# Mutating a nanobody against gacQ

The surface covered by this nanobody lies on gacQ, a Rho GTPase-activating protein from *Dictyostelium discoideum*. It combines charged and polar loops, basic side chains projecting from a helix, and a hydrophobic helical patch.

Target sequence: GSLPFLFEEELPTILVQTIDYLQLFGLQTPGIFRENGSLASIQSYRSLYDNDKPVNFPPHEAHVVASLLKAYLRELKVPLCTFEHYDMFIACESIADEKVKVELLKKVIAHLPPFNRKVMKYIFSFLQKVVENSNVNKMTPDALSIVFLPTILRPQANTDLEILQFTVEDSKSTKTLMSSILLNYDEIF

Starting nanobody: EVQLVESGGGLVQPGGSLRLSCAASGFNIEDSYAISWVRRAPGKGEELVARIYPYSGSTYYADSVKGRFTISADISKNTAYLQMNSLRVEDTAVYYCARGYDYIYGDSWGSFFDYWGQGTLVTVSS

Computed backbone of the complex, before any changes:
Amino acid sequence: GSLPFLFEEELPTILVQTIDYLQLFGLQTPGIFRENGSLASIQSYRSLYDNDKPVNFPPHEAHVVASLLKAYLRELKVPLCTFEHYDMFIACESIADEKVKVELLKKVIAHLPPFNRKVMKYIFSFLQKVVENSNVNKMTPDALSIVFLPTILRPQANTDLEILQFTVEDSKSTKTLMSSILLNYDEIF
Amino acid sequence: EVQLVESGGGLVQPGGSLRLSCAASGFNIEDSYAISWVRRAPGKGEELVARIYPYSGSTYYADSVKGRFTISADISKNTAYLQMNSLRVEDTAVYYCARGYDYIYGDSWGSFFDYWGQGTLVTVSS
């Protein structure tokens, strides 16, 4: 994708349209972001976006739209958190003092390319709403750490198998990053 | 501590049936986690056989077992089940219960499993 090179551009259309939809139809959906929608539907929408065709999501497509958002983020050539900053994000996890961890997270996020930081701010503002509805949708910061964090934070890898292996190992070791960012959103962004 | 304990394996003749159980402890299966059955046959890699999201009842089946196997969950017992009917010799494998979720990666499904059971052997032989 061209995400890092759109400094003067608005947020990507796919990002805005999927998040707008999910704010209306996804916040009360049990397992949102954990349960995949229809692969056929997801691929159909991806094709429309890839060819700059209009996309209109019908009602009751929350799982499809959530899957599409995750696929968009995962398929960026450079992940939102960048390869350059990967080790710094991982190092934040090992910090026991929450105030020190949040201070470092703020610094790491501030060093991201400005457009990446803008996109992160937008996404995490939305994810706060997902967590606020976790009594119904069952998506806590811990659940999001497993299913969402790998879409924006991953190491550079040579094969799809290596990517999957790192994702599994990192999800076991990066249990608090999502909650630390979400609970300290105003301080960090 | 998260644990998954499989039971119900054994020796059965072709055409027979078995019911596998996966008793979960250390978490509630309703809490937005998929429970999956994965099998490993001799000399072959792992195959995702079936998956259920207990909170919604949503399921997935591999083409090789569709129509013959049924996955289900009993939230009150914190247990998932795999009903295997019309068993074939090629269903012979160690069957593992796993906790995790599916995601789309490129043009295909991927799966992440963070906890696995010890496995239960199913042998289909005359």

All structures and outcomes were computed, and none was confirmed by experiment. Residues are numbered sequentially along each chain, without an antibody numbering scheme. Mutations were made in the nanobody's binding loops (CDRs), and each design was compared with its parent, the best design up to then.

## Tryptophan 109 to threonine

The starting nanobody could not be placed reliably on gacQ, so the contacts of Trp109 in CDR3 were unknown. Threonine was predicted to be neutral and was not kept. It rested against target Leu39, a contact that apparently brought no net gain.

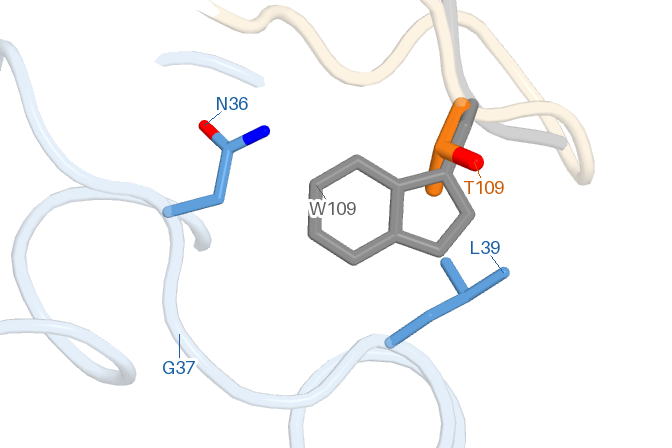
Tryptophan 109 to threonine near target Asn36, Gly37 and Leu39, with the old side chain gray, the new one orange and target residues blue. Each close-up shows one of several predicted models, with close polar atoms joined by dashes; some don't hold up in repeat predictions, and the text doesn't count them.

## Tyrosine 103 to threonine

Tyr103, also in CDR3, likewise had no assignable partners. With threonine there, the design was predicted to bind worse and was dropped. Its placement remained uncertain, leaving the loss unexplained.

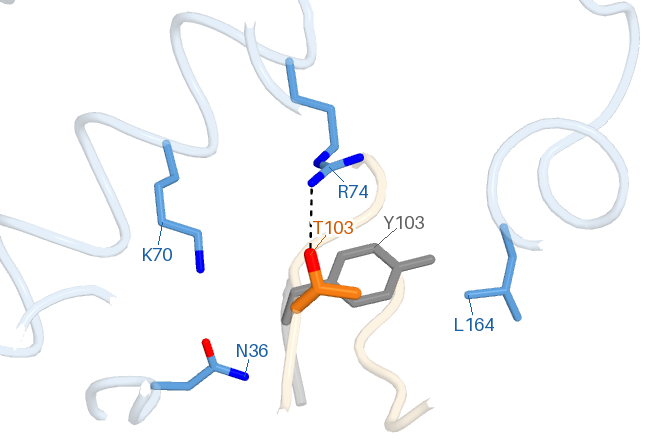
Tyrosine 103 to threonine, with target Asn36, Lys70, Arg74 and Leu164.

## Serine 36 to histidine

The nanobody's Ser36 in CDR1, whose contacts were also unknown, became a bulkier histidine. Predicted affinity was slightly higher, and this design became the parent. The complex could now be modelled with some confidence, but His36 made no consistent contact with gacQ, so it may have acted indirectly by supporting the loops.

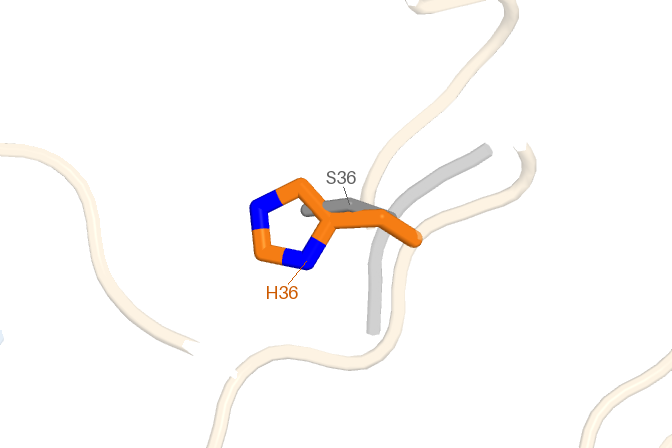
Serine 36 to histidine, with no target residue near enough to be drawn.

## Glycine 100 to glutamine, serine 108 to tyrosine, phenylalanine 112 to isoleucine

In the parent's CDR3, Gly100 had no regular partner, Ser108 grazed target Leu39, and Phe112 lay against target Val168. The combination was computed to be unfavorable and was discarded. No reliable binding geometry remained. Larger side chains at 100 and 108 may have disturbed the loop, but no single mutation could be blamed.

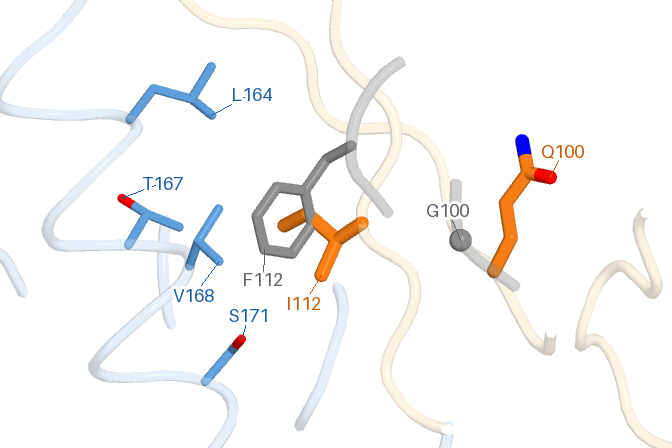
Phenylalanine 112 to isoleucine and glycine 100 to glutamine, with target Leu164, Thr167, Val168 and Ser171.

## Aspartate 102 to asparagine, tyrosine 103 to glutamate, tryptophan 109 to valine

Within CDR3, Asp102 hydrogen-bonded through its backbone to target Asn36, which Tyr103 only brushed, while Trp109 leaned on target Leu39. This design was predicted to bind better, and all three mutations were carried forward.

Glu103 formed salt bridges with target Lys70 and Arg74 and lay along the arginine. Asn102 kept the backbone bond, and Val109 lost the contact with Leu39. Pairing a carboxylate with neighboring positive charges was the likeliest source of the gain, although Glu103 was not tested alone.

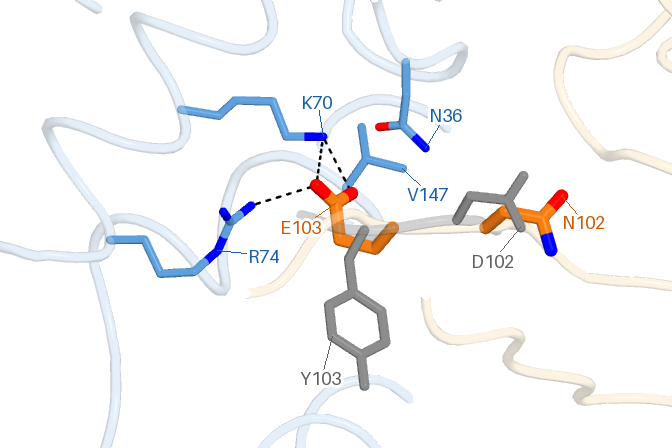
Tyrosine 103 to glutamate and aspartate 102 to asparagine, with target Asn36, Lys70, Arg74 and Val147.

## Serine 32 to glutamate, asparagine 102 to tyrosine, serine 108 to methionine

Ser32 in CDR1 sat against target Lys138 and made a backbone hydrogen bond to target Arg34. In CDR3, Asn102 bonded to target Asn36 and Ser108 skimmed target Leu39. Predicted affinity was far lower, and the parent stayed.

The design could not be positioned with confidence. Every replacement added bulk, so crowding, perhaps around position 32, was a plausible but unproven cause.

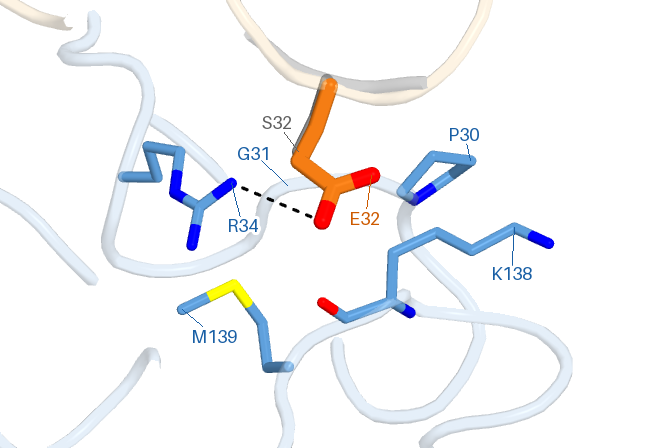
Serine 32 to glutamate, with the parent overlaid on the new pose near target Arg34, Lys138 and Met139.

## Aspartate 31 to serine, asparagine 102 to aspartate

Asp31 in CDR1 had no lasting contact, and Asn102 in CDR3 bonded to target Asn36. The pair was predicted to be neutral and was not adopted.

Ser31 stayed free, and Asp102 preserved the bond, as suits an interaction made by the backbone. Elsewhere, nanobody Tyr105 gained a hydrogen bond to the backbone of target Asp160, while nanobody Glu30 lost its salt bridge with target Lys138. These changes may have offset each other.

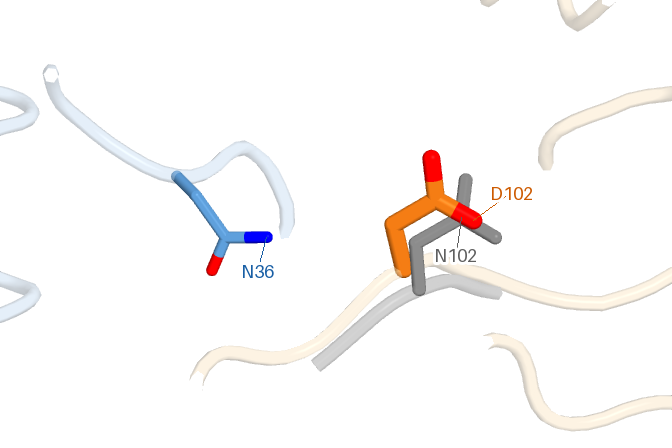
Asparagine 102 to aspartate beside target Asn36.

## Serine 58 to tyrosine, asparagine 102 to aspartate

Ser58 in CDR2 lightly touched target Glu35, and Asn102 held its backbone bond to target Asn36. The design was predicted to bind far worse and was set aside.

It gave no dependable model of the complex. Since Asp102 had just been tolerated, suspicion fell on Tyr58, whose ring may not have fitted beside the target loop.

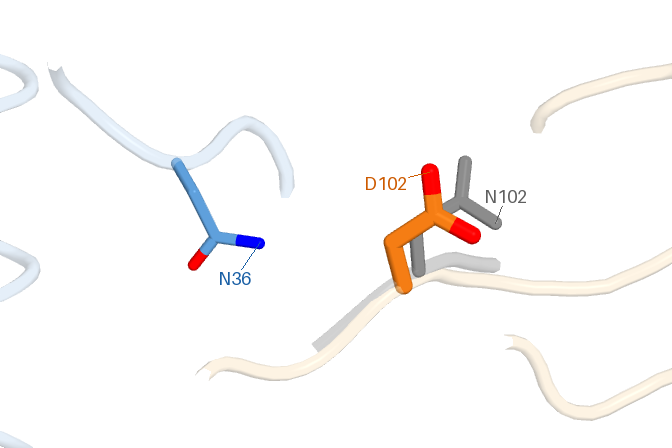
Target Asn36 and the nanobody mutation asparagine 102 to aspartate.

## Asparagine 102 to aspartate, valine 109 to threonine, glycine 110 to histidine

Of these CDR3 residues, only Asn102 consistently engaged gacQ, through target Asn36. Together the mutations were predicted to be beneficial, and the design became the parent.

Asp102 retained the backbone bond, Thr109 found no stable partner, and His110 reached target Leu164. Covering that hydrophobic side chain with a ring, where glycine offered none, could explain the gain, though the contributions were not separated.

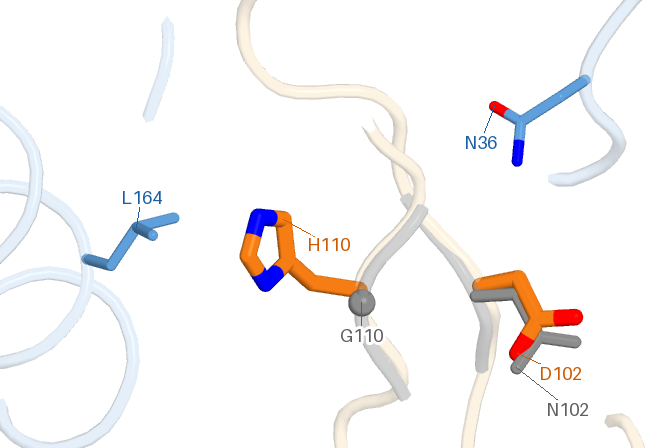
Asparagine 102 to aspartate and glycine 110 to histidine, with target Asn36 and Leu164.

## Phenylalanine 112 to leucine, tyrosine 115 to histidine

Toward the end of CDR3, Phe112 covered target Thr167 and Val168, while Tyr115 had no persistent contact. Predicted affinity was about the same, so the parent was retained.

Leu112 just reached Thr167, and His115 remained unengaged. Nanobody Tyr105 and His110 left target Leu164, nanobody Tyr53 lost its bond to target Arg34, and nanobody Arg99 approached the like-charged target Lys175. The contacts did not explain why this cost so little.

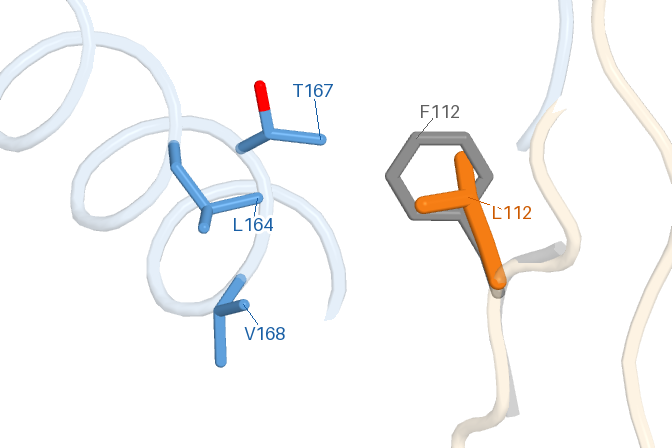
Phenylalanine 112 to leucine, with target Leu164, Thr167 and Val168.

## Isoleucine 29 to phenylalanine, histidine 110 to tyrosine, phenylalanine 112 to isoleucine

Ile29 in CDR1 lacked a regular partner. In CDR3, His110 touched target Leu164, and Phe112 touched target Thr167 and Val168. The set was computed to be neutral and was not kept.

Phe29 added no contact, while Tyr110 and Ile112 both settled against Leu164. The patch seemed to accept different arrangements of nonpolar surface.

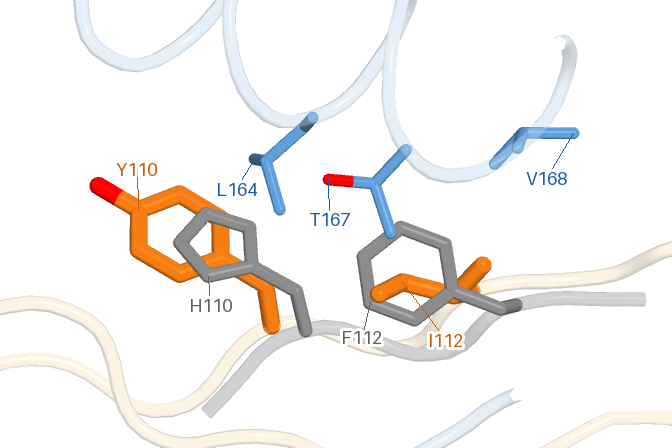
Phenylalanine 112 to isoleucine and histidine 110 to tyrosine, with target Leu164, Thr167 and Val168.

## Glutamate 30 to tyrosine

Glu30 in CDR1 lay against target Lys138 and formed a salt bridge with it. The tyrosine design was predicted to bind about as well, leaving the parent in place.

Tyr30 made no sustained contact. Nanobody Ser32 traded its hydrogen bond to the Lys138 backbone for one to target Arg34. Nanobody Tyr53 lost its bond to Arg34, and Phe112 lost contact with target Thr167. The salt bridge appeared dispensable, perhaps because water competes well for exposed charges.

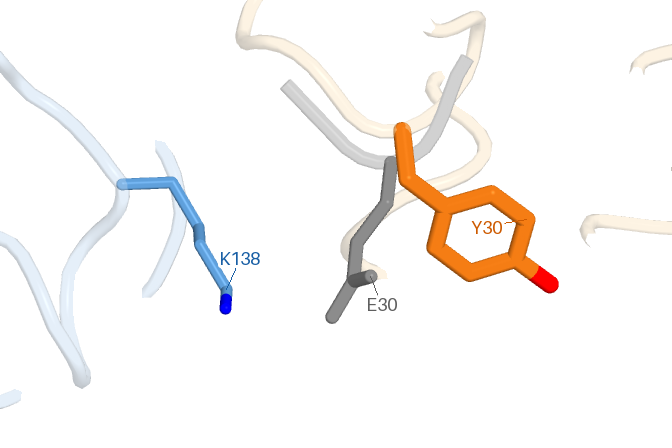
Glutamate 30 to tyrosine beside target Lys138.

## Histidine 110 to tyrosine, phenylalanine 112 to glutamate

His110 and Phe112 in CDR3 together covered target Leu164, Thr167 and Val168. These replacements were predicted to be deleterious and were rejected.

Tyr110 still met Leu164, and Glu112 lay on Leu164 and Val168. Hydrogen bonds from nanobody Ser32 to target Lys138 and from nanobody Asp107 to target Gln43 disappeared. Because Tyr110 had been tolerated alongside Ile112, glutamate was the likelier cause: a carboxylate pays to shed water and gains little from nonpolar neighbors.

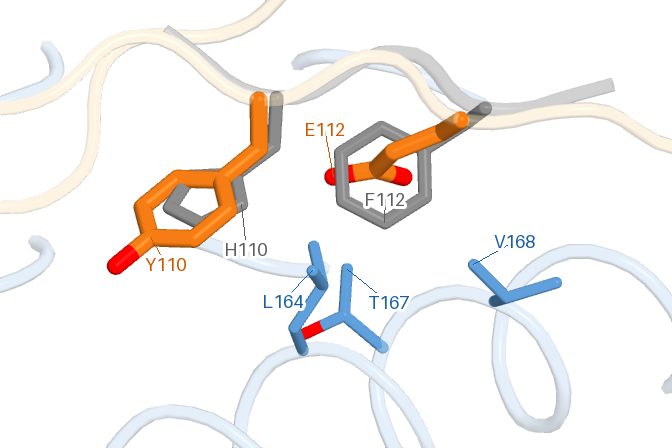
Phenylalanine 112 to glutamate and histidine 110 to tyrosine, with target Leu164, Thr167 and Val168.

## Isoleucine 29 to phenylalanine, histidine 110 to tyrosine

The unengaged Ile29 changed along with His110, which touched target Leu164, while Phe112 stayed. Predicted affinity was essentially unchanged, and neither mutation was kept.

Phe29 remained free and Tyr110 held Leu164, further implicating Glu112 in the previous result. Hydrogen bonds from nanobody Asp31 and Ser32 rearranged, Tyr53 stopped resting on target Arg34, and Tyr105 reached target Ile163, with no evident net effect.

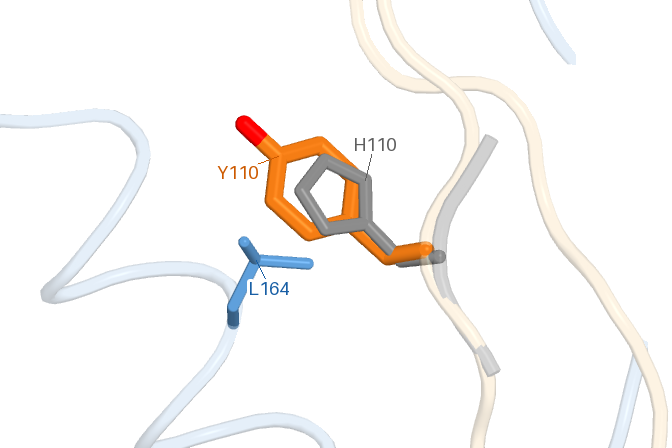
Histidine 110 to tyrosine beside target Leu164.

## The resulting nanobody

The best design carried serine 36 to histidine, tyrosine 103 to glutamate, tryptophan 109 to threonine and glycine 110 to histidine, with position 102 back at its original aspartate. It was predicted to bind far better than the start, and its interface was modelled with moderate confidence.

Final sequence: EVQLVESGGGLVQPGGSLRLSCAASGFNIEDSYAIHWVRRAPGKGEELVARIYPYSGSTYYADSVKGRFTISADISKNTAYLQMNSLRVEDTAVYYCARGYDEIYGDSTHSFFDYWGQGTLVTVSS

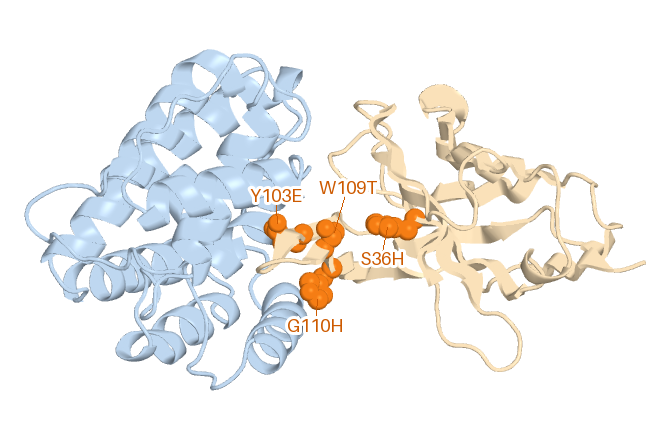
The final complex, with gacQ pale blue, the nanobody pale orange and side chains that differ from the start as orange spheres.

## What the predictions favored for gacQ

In CDR3, the predictions favored an acidic residue at 103 facing target Lys70 and Arg74. Over the target's Leu164 and Val168 patch, they favored histidine or tyrosine at 110 and a hydrophobic residue at 112. Position 102 accepted aspartate or asparagine, and 109 needed no large ring. Nanobody Tyr101, Ile104 and Tyr105 supplied further packing but were never varied.

CDR1 and CDR2 held the target loops around Arg34, Glu35 and Lys138, using tyrosines 33, 53 and 55 and small hydrogen-bonding serines at 32, 56 and 58. Histidine at nanobody position 36 was slightly favored without direct contact.

The predictions argued against threonine at 103 and, less certainly because those mutations came in combinations, against glutamate at 112 and bulky replacements for the serines at 32, 58 and 108.